A nanobody against an FMN-binding split barrel protein from Dyella

The most distinctive feature of this site is a tryptophan on the target, at the end of a helix, where a binder can cover its broad, greasy ring. The target is the general stress protein FMN-binding split barrel domain-containing protein from Dyella, and the binder is a nanobody. Structures and outcomes alike were computed, not measured: a model judged each interface on a computer.

Target sequence: MTPHQYLEQARAIVANCELCFVLTPNDGEVNARVVQHLKVDDDLSVQFMTSRKTRKIRELTRAGSLSLTFLDEPGRSYVTLGGDAMVSDDPAVKEALWRETLRLWFPEGPHHPDVVAVTCRPRWIELWSLRRGIAPEPKGLNSIRLVQGSHGWETTVTSPPDAGEVHLLEPADVAETPSD
Starting nanobody sequence: QVQLQESGGGTVQPGGSLKLSCSAAPELRSRFFASGWFRQAPGQEREFVAGIRNRDGSTYYADSVKGRFTISRDNAMNAVYLQMNSVKAEDTAVYYCAALRPFSLDDAGAGRFYWGQGTQVTVSS

Here is the predicted structure of the unmutated complex.
Amino acid sequence: MTPHQYLEQARAIVANCELCFVLTPNDGEVNARVVQHLKVDDDLSVQFMTSRKTRKIRELTRAGSLSLTFLDEPGRSYVTLGGDAMVSDDPAVKEALWRETLRLWFPEGPHHPDVVAVTCRPRWIELWSLRRGIAPEPKGLNSIRLVQGSHGWETTVTSPPDAGEVHLLEPADVAETPSD
Amino acid sequence: QVQLQESGGGTVQPGGSLKLSCSAAPELRSRFFASGWFRQAPGQEREFVAGIRNRDGSTYYADSVKGRFTISRDNAMNAVYLQMNSVKAEDTAVYYCAALRPFSLDDAGAGRFYWGQGTQVTVSS
């Protein structure tokens, strides 16, 4: 299956989901909560609305990033994606995303200054699906990973038979700034 | 999942009054962030009518009903009410009770919406 075909499968899985978990980094840990995603673009950019006063906005703004996970339980499928976080208070962006059921959360409407739109532009996408036959080795325990490269989406795993041993993490492994 | 129950719908003359009620199952009491009323006329989108926030009792109204309708909550009965006064023909719709339960302690903007089955209000002379 090509990267483009995997992308289409990931889009189809996400289309079956009404909610997603938003994952934000916090000092080496991950915090999570559920949001109602409002728009999913062809490139799997995802938009939702929330309050600028929430912890998730502080965390994703500090990191410049977030991840989303989508569970399609009836389809025995999931997608996780992550990348650049963008926060907007532009009235046109908020109006385009607005649904009237959100007024129970935001009674003043989309133009209140606390209401913001968040966009996740994915740099990577992972997918797994029993329904779609996307359950790679070993024994369906891995997922397919797509990474945004200079020439479009690429499958990251070339799966050499000797791909890595499991290593125990030690304090020194997490104290360094990222090794490239 | 229907865990809210509306009552009080019916036919009313223009300029008249009607009171709608919404009750939640006992296991859902004191778990809502906000409750409210929406309405839908045939061939139209469901629209917001009124809402009440549980934390501070703040009330909110669509412009089309402001000054005519009053939302209220009875904590002892775990019920939400919509008092409809000075009703107009355009108020004819199916009225739905809605309640919102948040998924996260620190998150606004995401939660489970609970809906009733709807109650018909018809304004006719």

Residues are numbered sequentially along each chain, so the nanobody numbers do not follow an antibody scheme. The tryptophan is the target's Trp105. In the starting model, the nanobody's Phe33, Leu100, Pro102 and Ala108 packed against it, and the side chain of Arg53 hydrogen-bonded to its backbone. Along the same helix, binder residues Phe38, Phe113 and Trp115 covered the target's Thr101, with the two phenylalanines also reaching Leu104. Beside the helix lay a strand carrying the target's Arg33 and Val34, with Lys56 nearby. There the binder's Asp107 formed a salt bridge with Lys56 and packed on Arg33, while Phe103 and Ala110 lay on Val34. This starting design was the first baseline.

Step 1 combined Ala98Phe and Asp107Val, both in CDR3. The pair was disfavored by the calculation, so the baseline stayed. Ala98 had only grazed the target's Leu104, whereas Asp107 had held Lys56 and Arg33. The model gave no reliable placement for the variant, so its new contacts cannot be read. A likely reason is that valine, being nonpolar, could not replace aspartate's polar contacts with this basic patch.

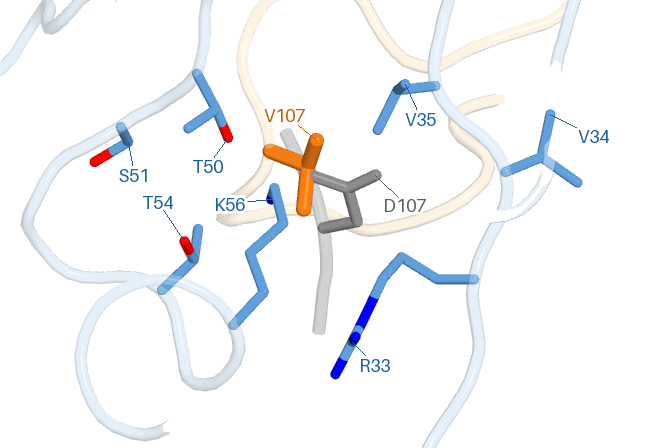
Asp107Val near the target's Arg33, Val34 and Lys56, with the variant laid onto the earlier design's pose; the old side chain is gray, the new one orange and the target's residues blue. Dashes in these pictures mark polar contacts in a single prediction; some don't hold up in repeat predictions, and the text doesn't count them.

Step 2 brought Ala110Gly and Gly111Asp. This was a far poorer predicted binder, and the baseline was kept. Ala110 had packed on the target's Val34 and Val35, and Gly111 had sat close to Trp105. Again no dependable pose emerged. The bulk and charge added at 111, beside a greasy ring, may have been the trouble, though the two mutations were not separated.

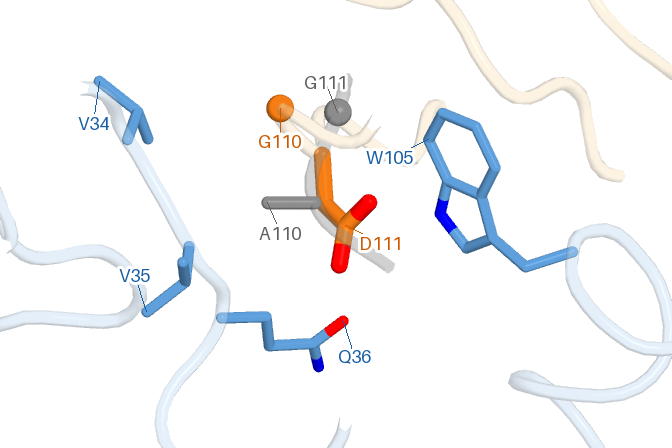
Ala110Gly and Gly111Asp near the target's Val34, Val35, Gln36 and Trp105.

Step 3 paired Gly36Tyr in CDR1 with Ser104Glu in CDR3. The calculation strongly disfavored it, leaving the baseline unchanged. Gly36 had lain near the target's Leu104, and Ser104 had made no lasting contact. The variant's interface could not be modelled with confidence. Tyrosine is much larger than glycine, so crowding at 36 is a plausible cause.

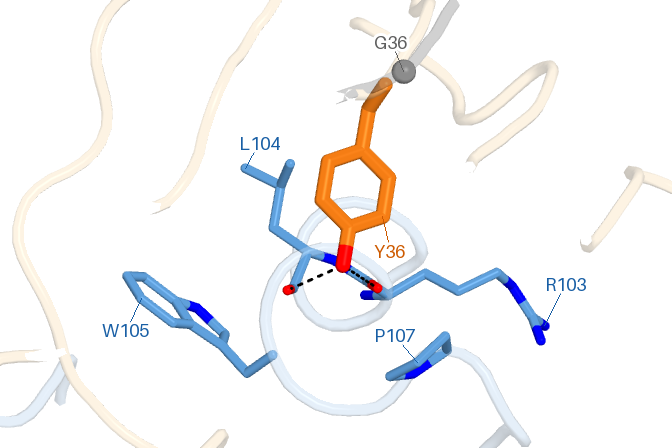
Gly36Tyr near the target's Arg103, Leu104, Trp105 and Pro107.

Step 4 tested Ser35Gly with Pro102Gly. It was a much poorer predicted binder and was not carried forward. Ser35 had made only a marginal approach to the target's Leu104, but Pro102 had packed on Trp105. No trustworthy pose was available for comparison. Glycine has no side chain with which to cover the tryptophan, which probably counted against the variant.

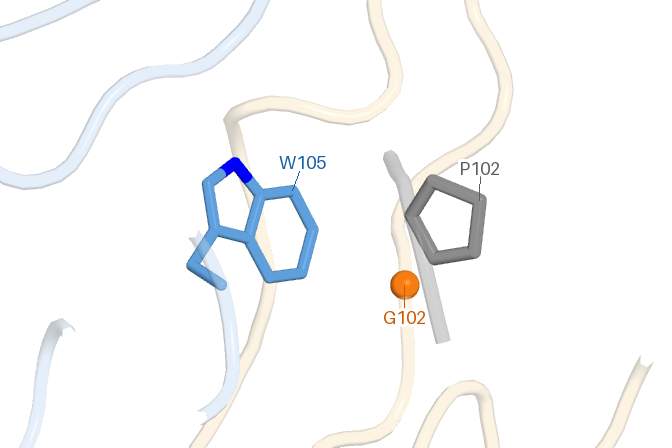
Pro102Gly near the target's Trp105.

Step 5 introduced Asp107Ser and Ala110Gly. The pair was favored by the calculation and became the new baseline. Asp107's contacts with the target's Arg33 and Lys56 gave way to a hydrogen bond from the Ser107 side chain to the backbone of Val34. Gly110 gave up its packing on Val34 and Val35, but its backbone now hydrogen-bonded to Trp105. Neighboring Asp106 formed a salt bridge with Arg33, and its side chain reached the backbone of Arg55. The gain may reflect an acidic partner for the basic patch being kept, now at 106, alongside a small polar residue at 107.

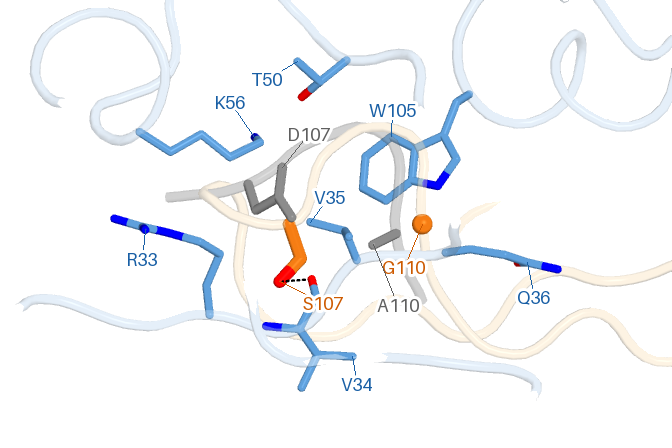
Asp107Ser and Ala110Gly near the target's Arg33, Val34, Lys56 and Trp105.

Step 6 changed four CDR3 residues: Ala99Met, Asp106Tyr, Ala108Met and Gly109Ala. The result was a far poorer predicted binder, and the baseline held. In the baseline, Asp106 had formed salt bridges with the target's Arg33 and Arg55 and hydrogen bonds around Arg55 and Lys56; Tyr106 held nothing steadily. Met108 lost the backbone hydrogen bond to Thr50 and most of the packing on Trp105. Ala109 gained a backbone-to-backbone hydrogen bond with Gln36, but Gly110's bond to Trp105 disappeared. Tyrosine's lack of negative charge against so basic a patch is one likely cause.

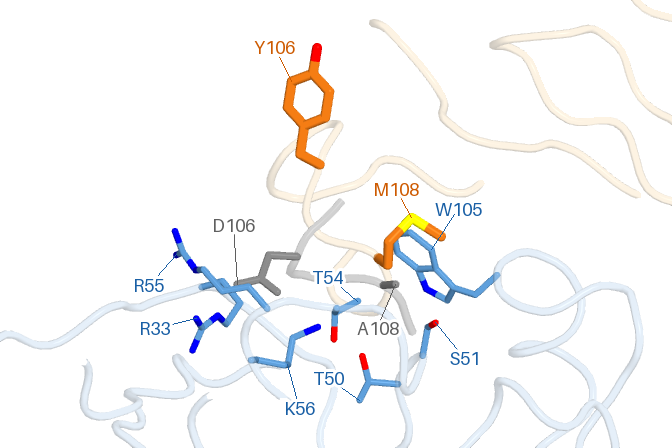
Ala108Met and Asp106Tyr near the target's Arg33, Thr50, Arg55, Lys56 and Trp105.

Step 7 made Pro102Leu, Gly109Leu, Gly110Val and Gly111Asn together. The calculation disfavored this set by a wide margin, and it was dropped. Pro102 had packed on the target's Trp105, Gly110 had hydrogen-bonded to it through its backbone, and Gly109 and Gly111 had fitted closely around Gln36. The model could not place the variant reliably. Three glycines had gained side chains at once, so crowding in the loop is a reasonable suspicion.

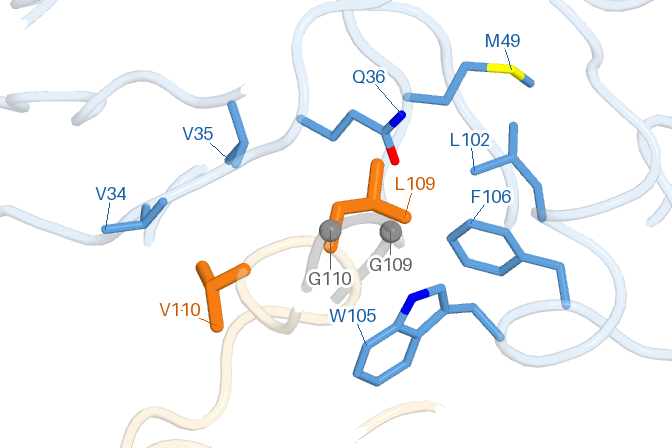
Gly109Leu and Gly110Val near the target's Val34, Gln36, Leu102, Trp105 and Phe106.

Step 8 joined Arg101Glu and Phe113Tyr. This was a better predicted binder and replaced the baseline. Residue 101 made no steady contact with the target before or after. Tyr113 kept the packing on Thr101 and Leu104 but lost that on Gln36. These contacts do not explain the improvement, and nothing shows which mutation produced it.

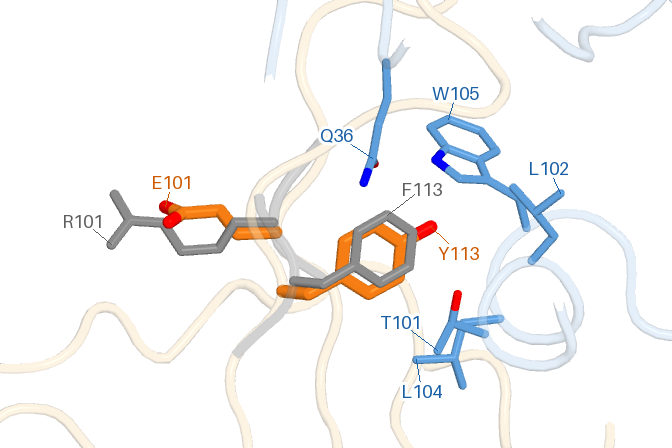
Phe113Tyr and Arg101Glu near the target's Gln36, Thr101, Leu104 and Trp105.

Step 9 comprised Arg29Phe, Arg53Lys, Arg55Ser and Arg112Ile. The set was favored by the calculation and carried forward as the baseline. Only residue 53 touched the target: Lys53 kept the packing on Pro107 but lost the side-chain hydrogen bond to the backbone of Trp105. The other three had no steady contact in either model. The listed contacts therefore leave the gain unexplained.

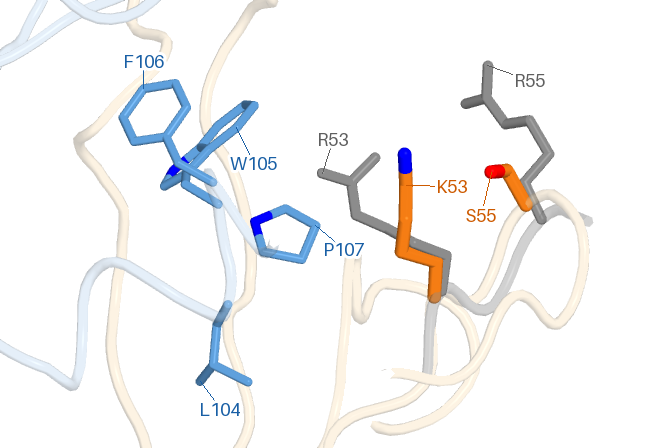
Arg53Lys and Arg55Ser near the target's Leu104, Trp105, Phe106 and Pro107.

Step 10 put Pro102Leu together with Gly110Glu. It was a far poorer predicted binder, so the baseline remained. Leu102 still packed on the target's Trp105, but Glu110 lay against Val35 and the backbone hydrogen bond from 110 to Trp105 was gone. Asp106 exchanged its salt bridge with Arg55 for one with Lys56, and Ser107 lost its bond to Val34. Tyr113 did gain a side-chain hydrogen bond to the backbone of Thr101. A charged glutamate against a greasy valine is a poor match, which may account for part of the loss.

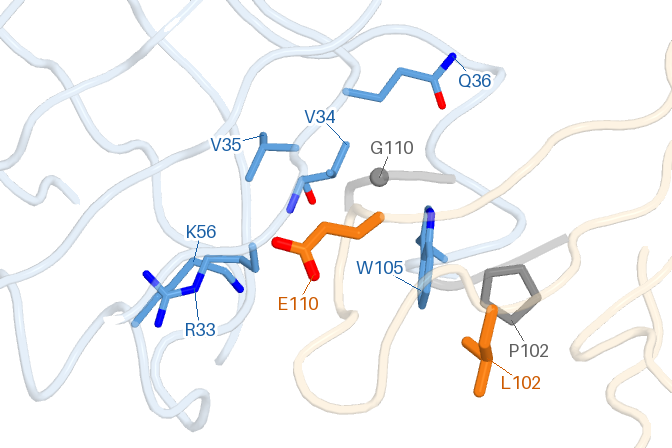
Gly110Glu and Pro102Leu near the target's Arg33, Val35, Lys56 and Trp105.

Step 11 coupled Gly109Ala with Tyr113Trp. The calculation disfavored the pair, and the baseline was retained. Ala109 now packed on the target's Trp105 and Phe106, while Trp113 kept Thr101 and Leu104 and added a hydrogen bond to Gln36. Against these gains, Gly110 lost its backbone bond to Trp105. Even alanine's small extra bulk at 109 may have disturbed the loop.

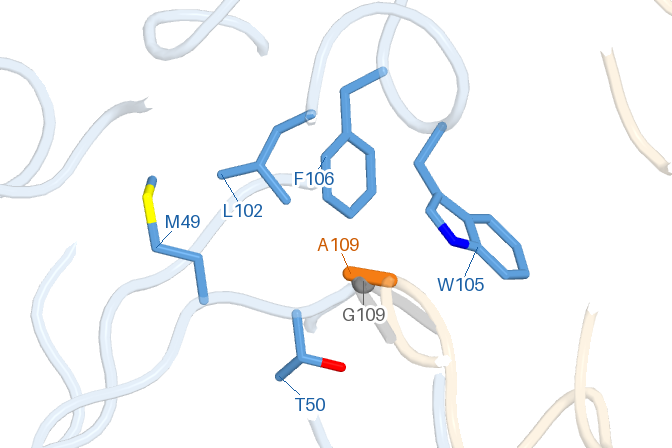
Gly109Ala near the target's Met49, Leu102, Trp105 and Phe106.

Step 12 matched Phe33Arg with Ala108Pro. The outcome was a poorer predicted binder, and neither mutation was kept. Arg33 of the binder still packed on the target's Trp105. Pro108 spread over Ser51, Thr54, Trp105 and Phe106 but lost the backbone hydrogen bond to Thr50. Giving up an aromatic ring against the tryptophan may have cost more than the wider packing returned.

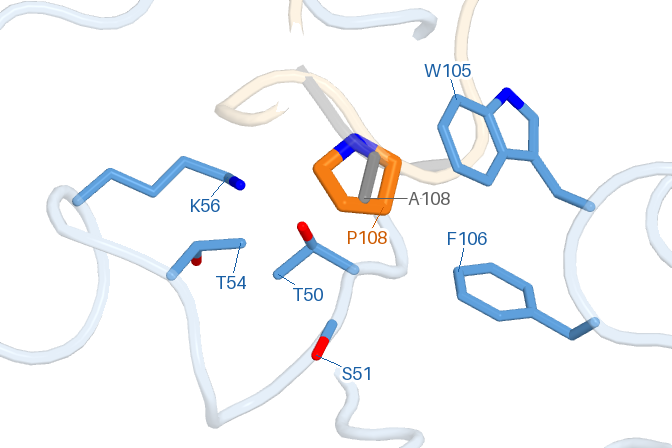
Ala108Pro near the target's Thr50, Ser51, Trp105 and Phe106.

Step 13 grouped Phe33Gly, Tyr60Asn, Asp106Arg and Gly110Phe. It was strongly disfavored by the calculation, and the baseline stood. Phe33 had packed on the target's Trp105, Tyr60 on Pro107, and Asp106 had bridged Arg33 and Arg55. No pose was sound enough to show what replaced them. An arginine at 106 would place positive charge among the target's own basic residues, so repulsion is a likely contributor.

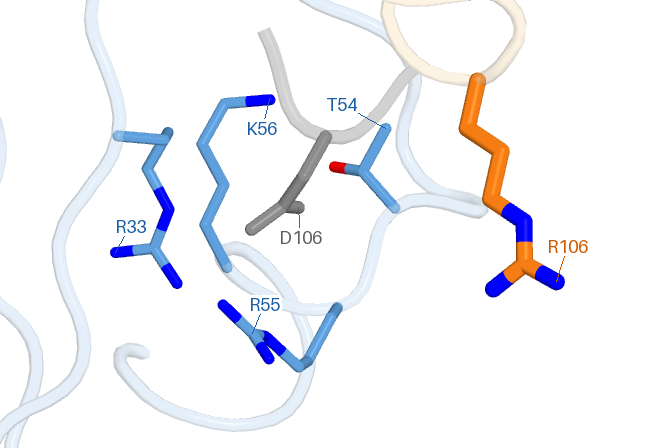
Asp106Arg near the target's Arg33, Arg55 and Lys56, with the variant laid onto the earlier design's pose.

Step 14 united Gly36Ser, Tyr60Phe, Pro102Ile and Gly111Asn. This too was a far poorer predicted binder, and the baseline was unchanged. Tyr60 had packed on the target's Pro107 and Pro102 on Trp105, while the two glycines had sat close to the surface. The new contacts could not be resolved. Side chains added at both glycines may have crowded the interface, but the four mutations cannot be told apart.

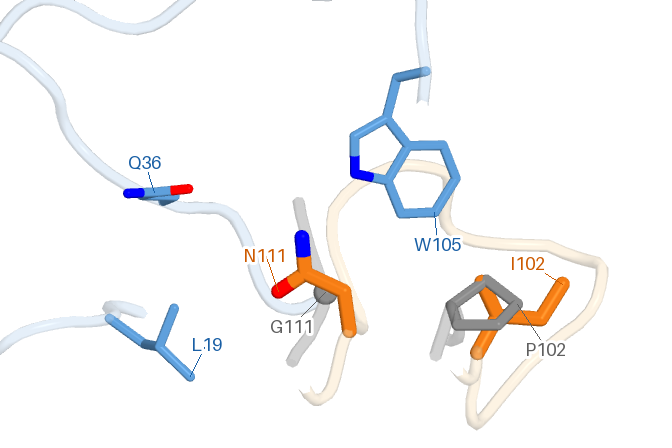
Gly111Asn and Pro102Ile near the target's Leu19, Gln36 and Trp105.

Step 15 set Ala98Leu beside Leu100Met. The calculation found it roughly equal to the baseline, which was kept. Leu98 gained packing on the target's Thr101 and Leu104, and Met100 covered Leu104 and Trp105 as Leu100 had. Phe38, however, lost its hold on Leu104. One greasy contact may simply have been traded for another.

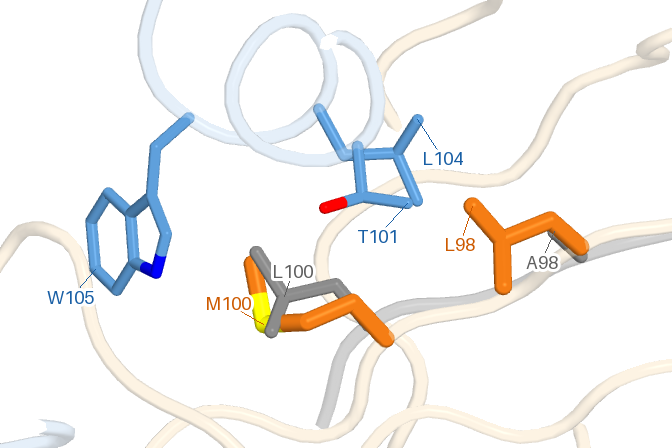
Leu100Met and Ala98Leu near the target's Thr101, Leu104 and Trp105.

Step 16 linked Tyr60Thr and Asp106Asn. The pair made a far poorer predicted binder, and the baseline survived. Thr60 still packed on the target's Pro107, but Asn106 was left with only fleeting contact to Arg33 and Lys56. The backbone hydrogen bonds from Ala108 to Thr50 and from Gly110 to Trp105 were also lost. Asparagine is close to aspartate in size but uncharged, so the missing charge is the likeliest reason.

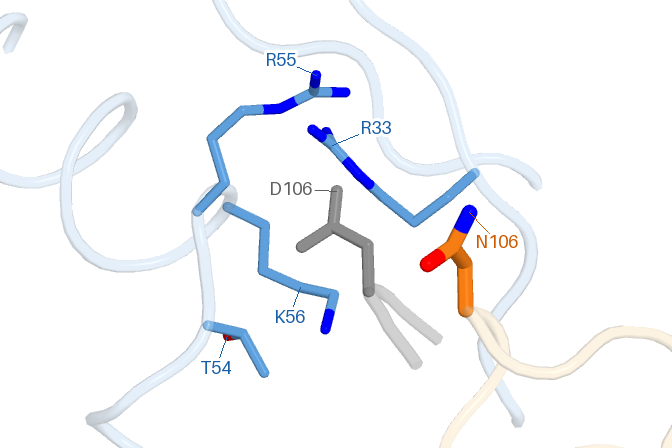
Asp106Asn near the target's Arg33, Thr54, Arg55 and Lys56.

Step 17 assembled Phe33Leu, Asn54Ser, Leu105Asp and Ala108Pro. It was disfavored by the calculation and not adopted. Leu33 still packed on the target's Trp105, and Pro108 kept the backbone bond to Thr50 while widening its packing. Asp105 stayed near Thr54 but no longer approached Trp105; residue 54 touched nothing steadily. Less greasy, less aromatic cover around the tryptophan may explain the result.

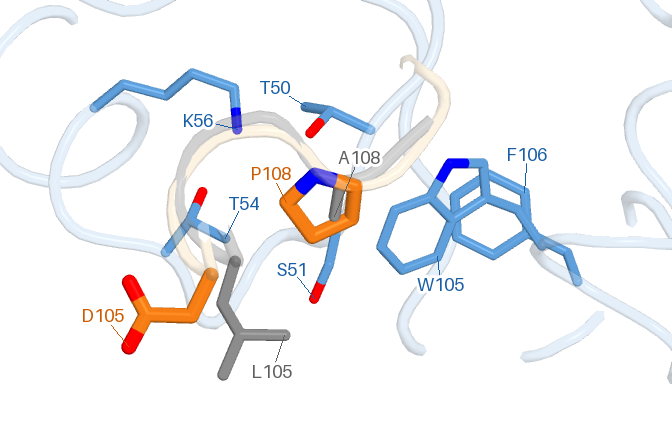
Ala108Pro and Leu105Asp near the target's Thr50, Thr54, Trp105 and Phe106.

The best design was therefore the baseline set at step 9, a far better predicted binder than the starting nanobody. It carries Arg29Phe, Arg53Lys, Arg55Ser, Arg101Glu, Asp107Ser, Ala110Gly, Arg112Ile and Phe113Tyr.

Final nanobody sequence: QVQLQESGGGTVQPGGSLKLSCSAAPELFSRFFASGWFRQAPGQEREFVAGIKNSDGSTYYADSVKGRFTISRDNAMNAVYLQMNSVKAEDTAVYYCAALEPFSLDSAGGGIYYWGQGTQVTVSS

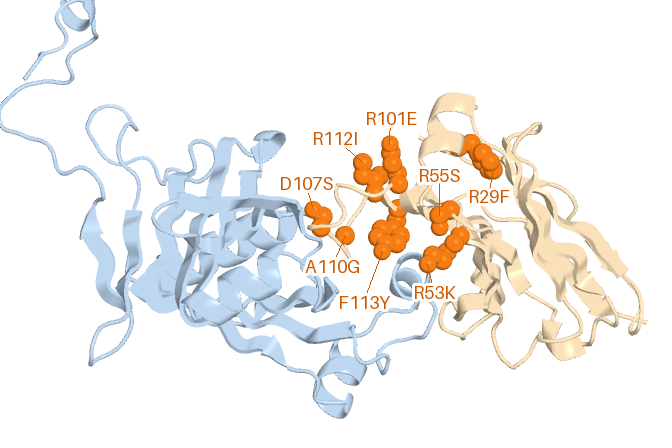
The whole final complex, with the target in pale blue, the binder in pale orange and the side chains that differ from the start as orange spheres.

The predictions favor a binder that covers the target's Trp105 with greasy side chains: an aromatic at 33, proline at 102, and leucine at 100, where methionine served about as well. Position 106 wants a negative charge facing Arg33, Arg55 and Lys56; tyrosine, arginine and asparagine all accompanied large predicted losses. Next to it, a small polar serine at 107 suits the backbone of Val34, whereas valine fared poorly. Glycine is favored at 110, where its backbone can meet Trp105, and valine, glutamate and phenylalanine there all came with steep declines. Glycines at 36, 109 and 111 also look worth keeping, since every larger residue tried there belonged to a disfavored set. Tyrosine at 113 suits Thr101 and Leu104, and tyrosine at 60 and alanine at 108 are the safer choices. What to avoid is bulk in the tight glycine positions, and lost or reversed charge at 106. All of these lessons keep some doubt, because every step changed at least two residues and none was tested alone.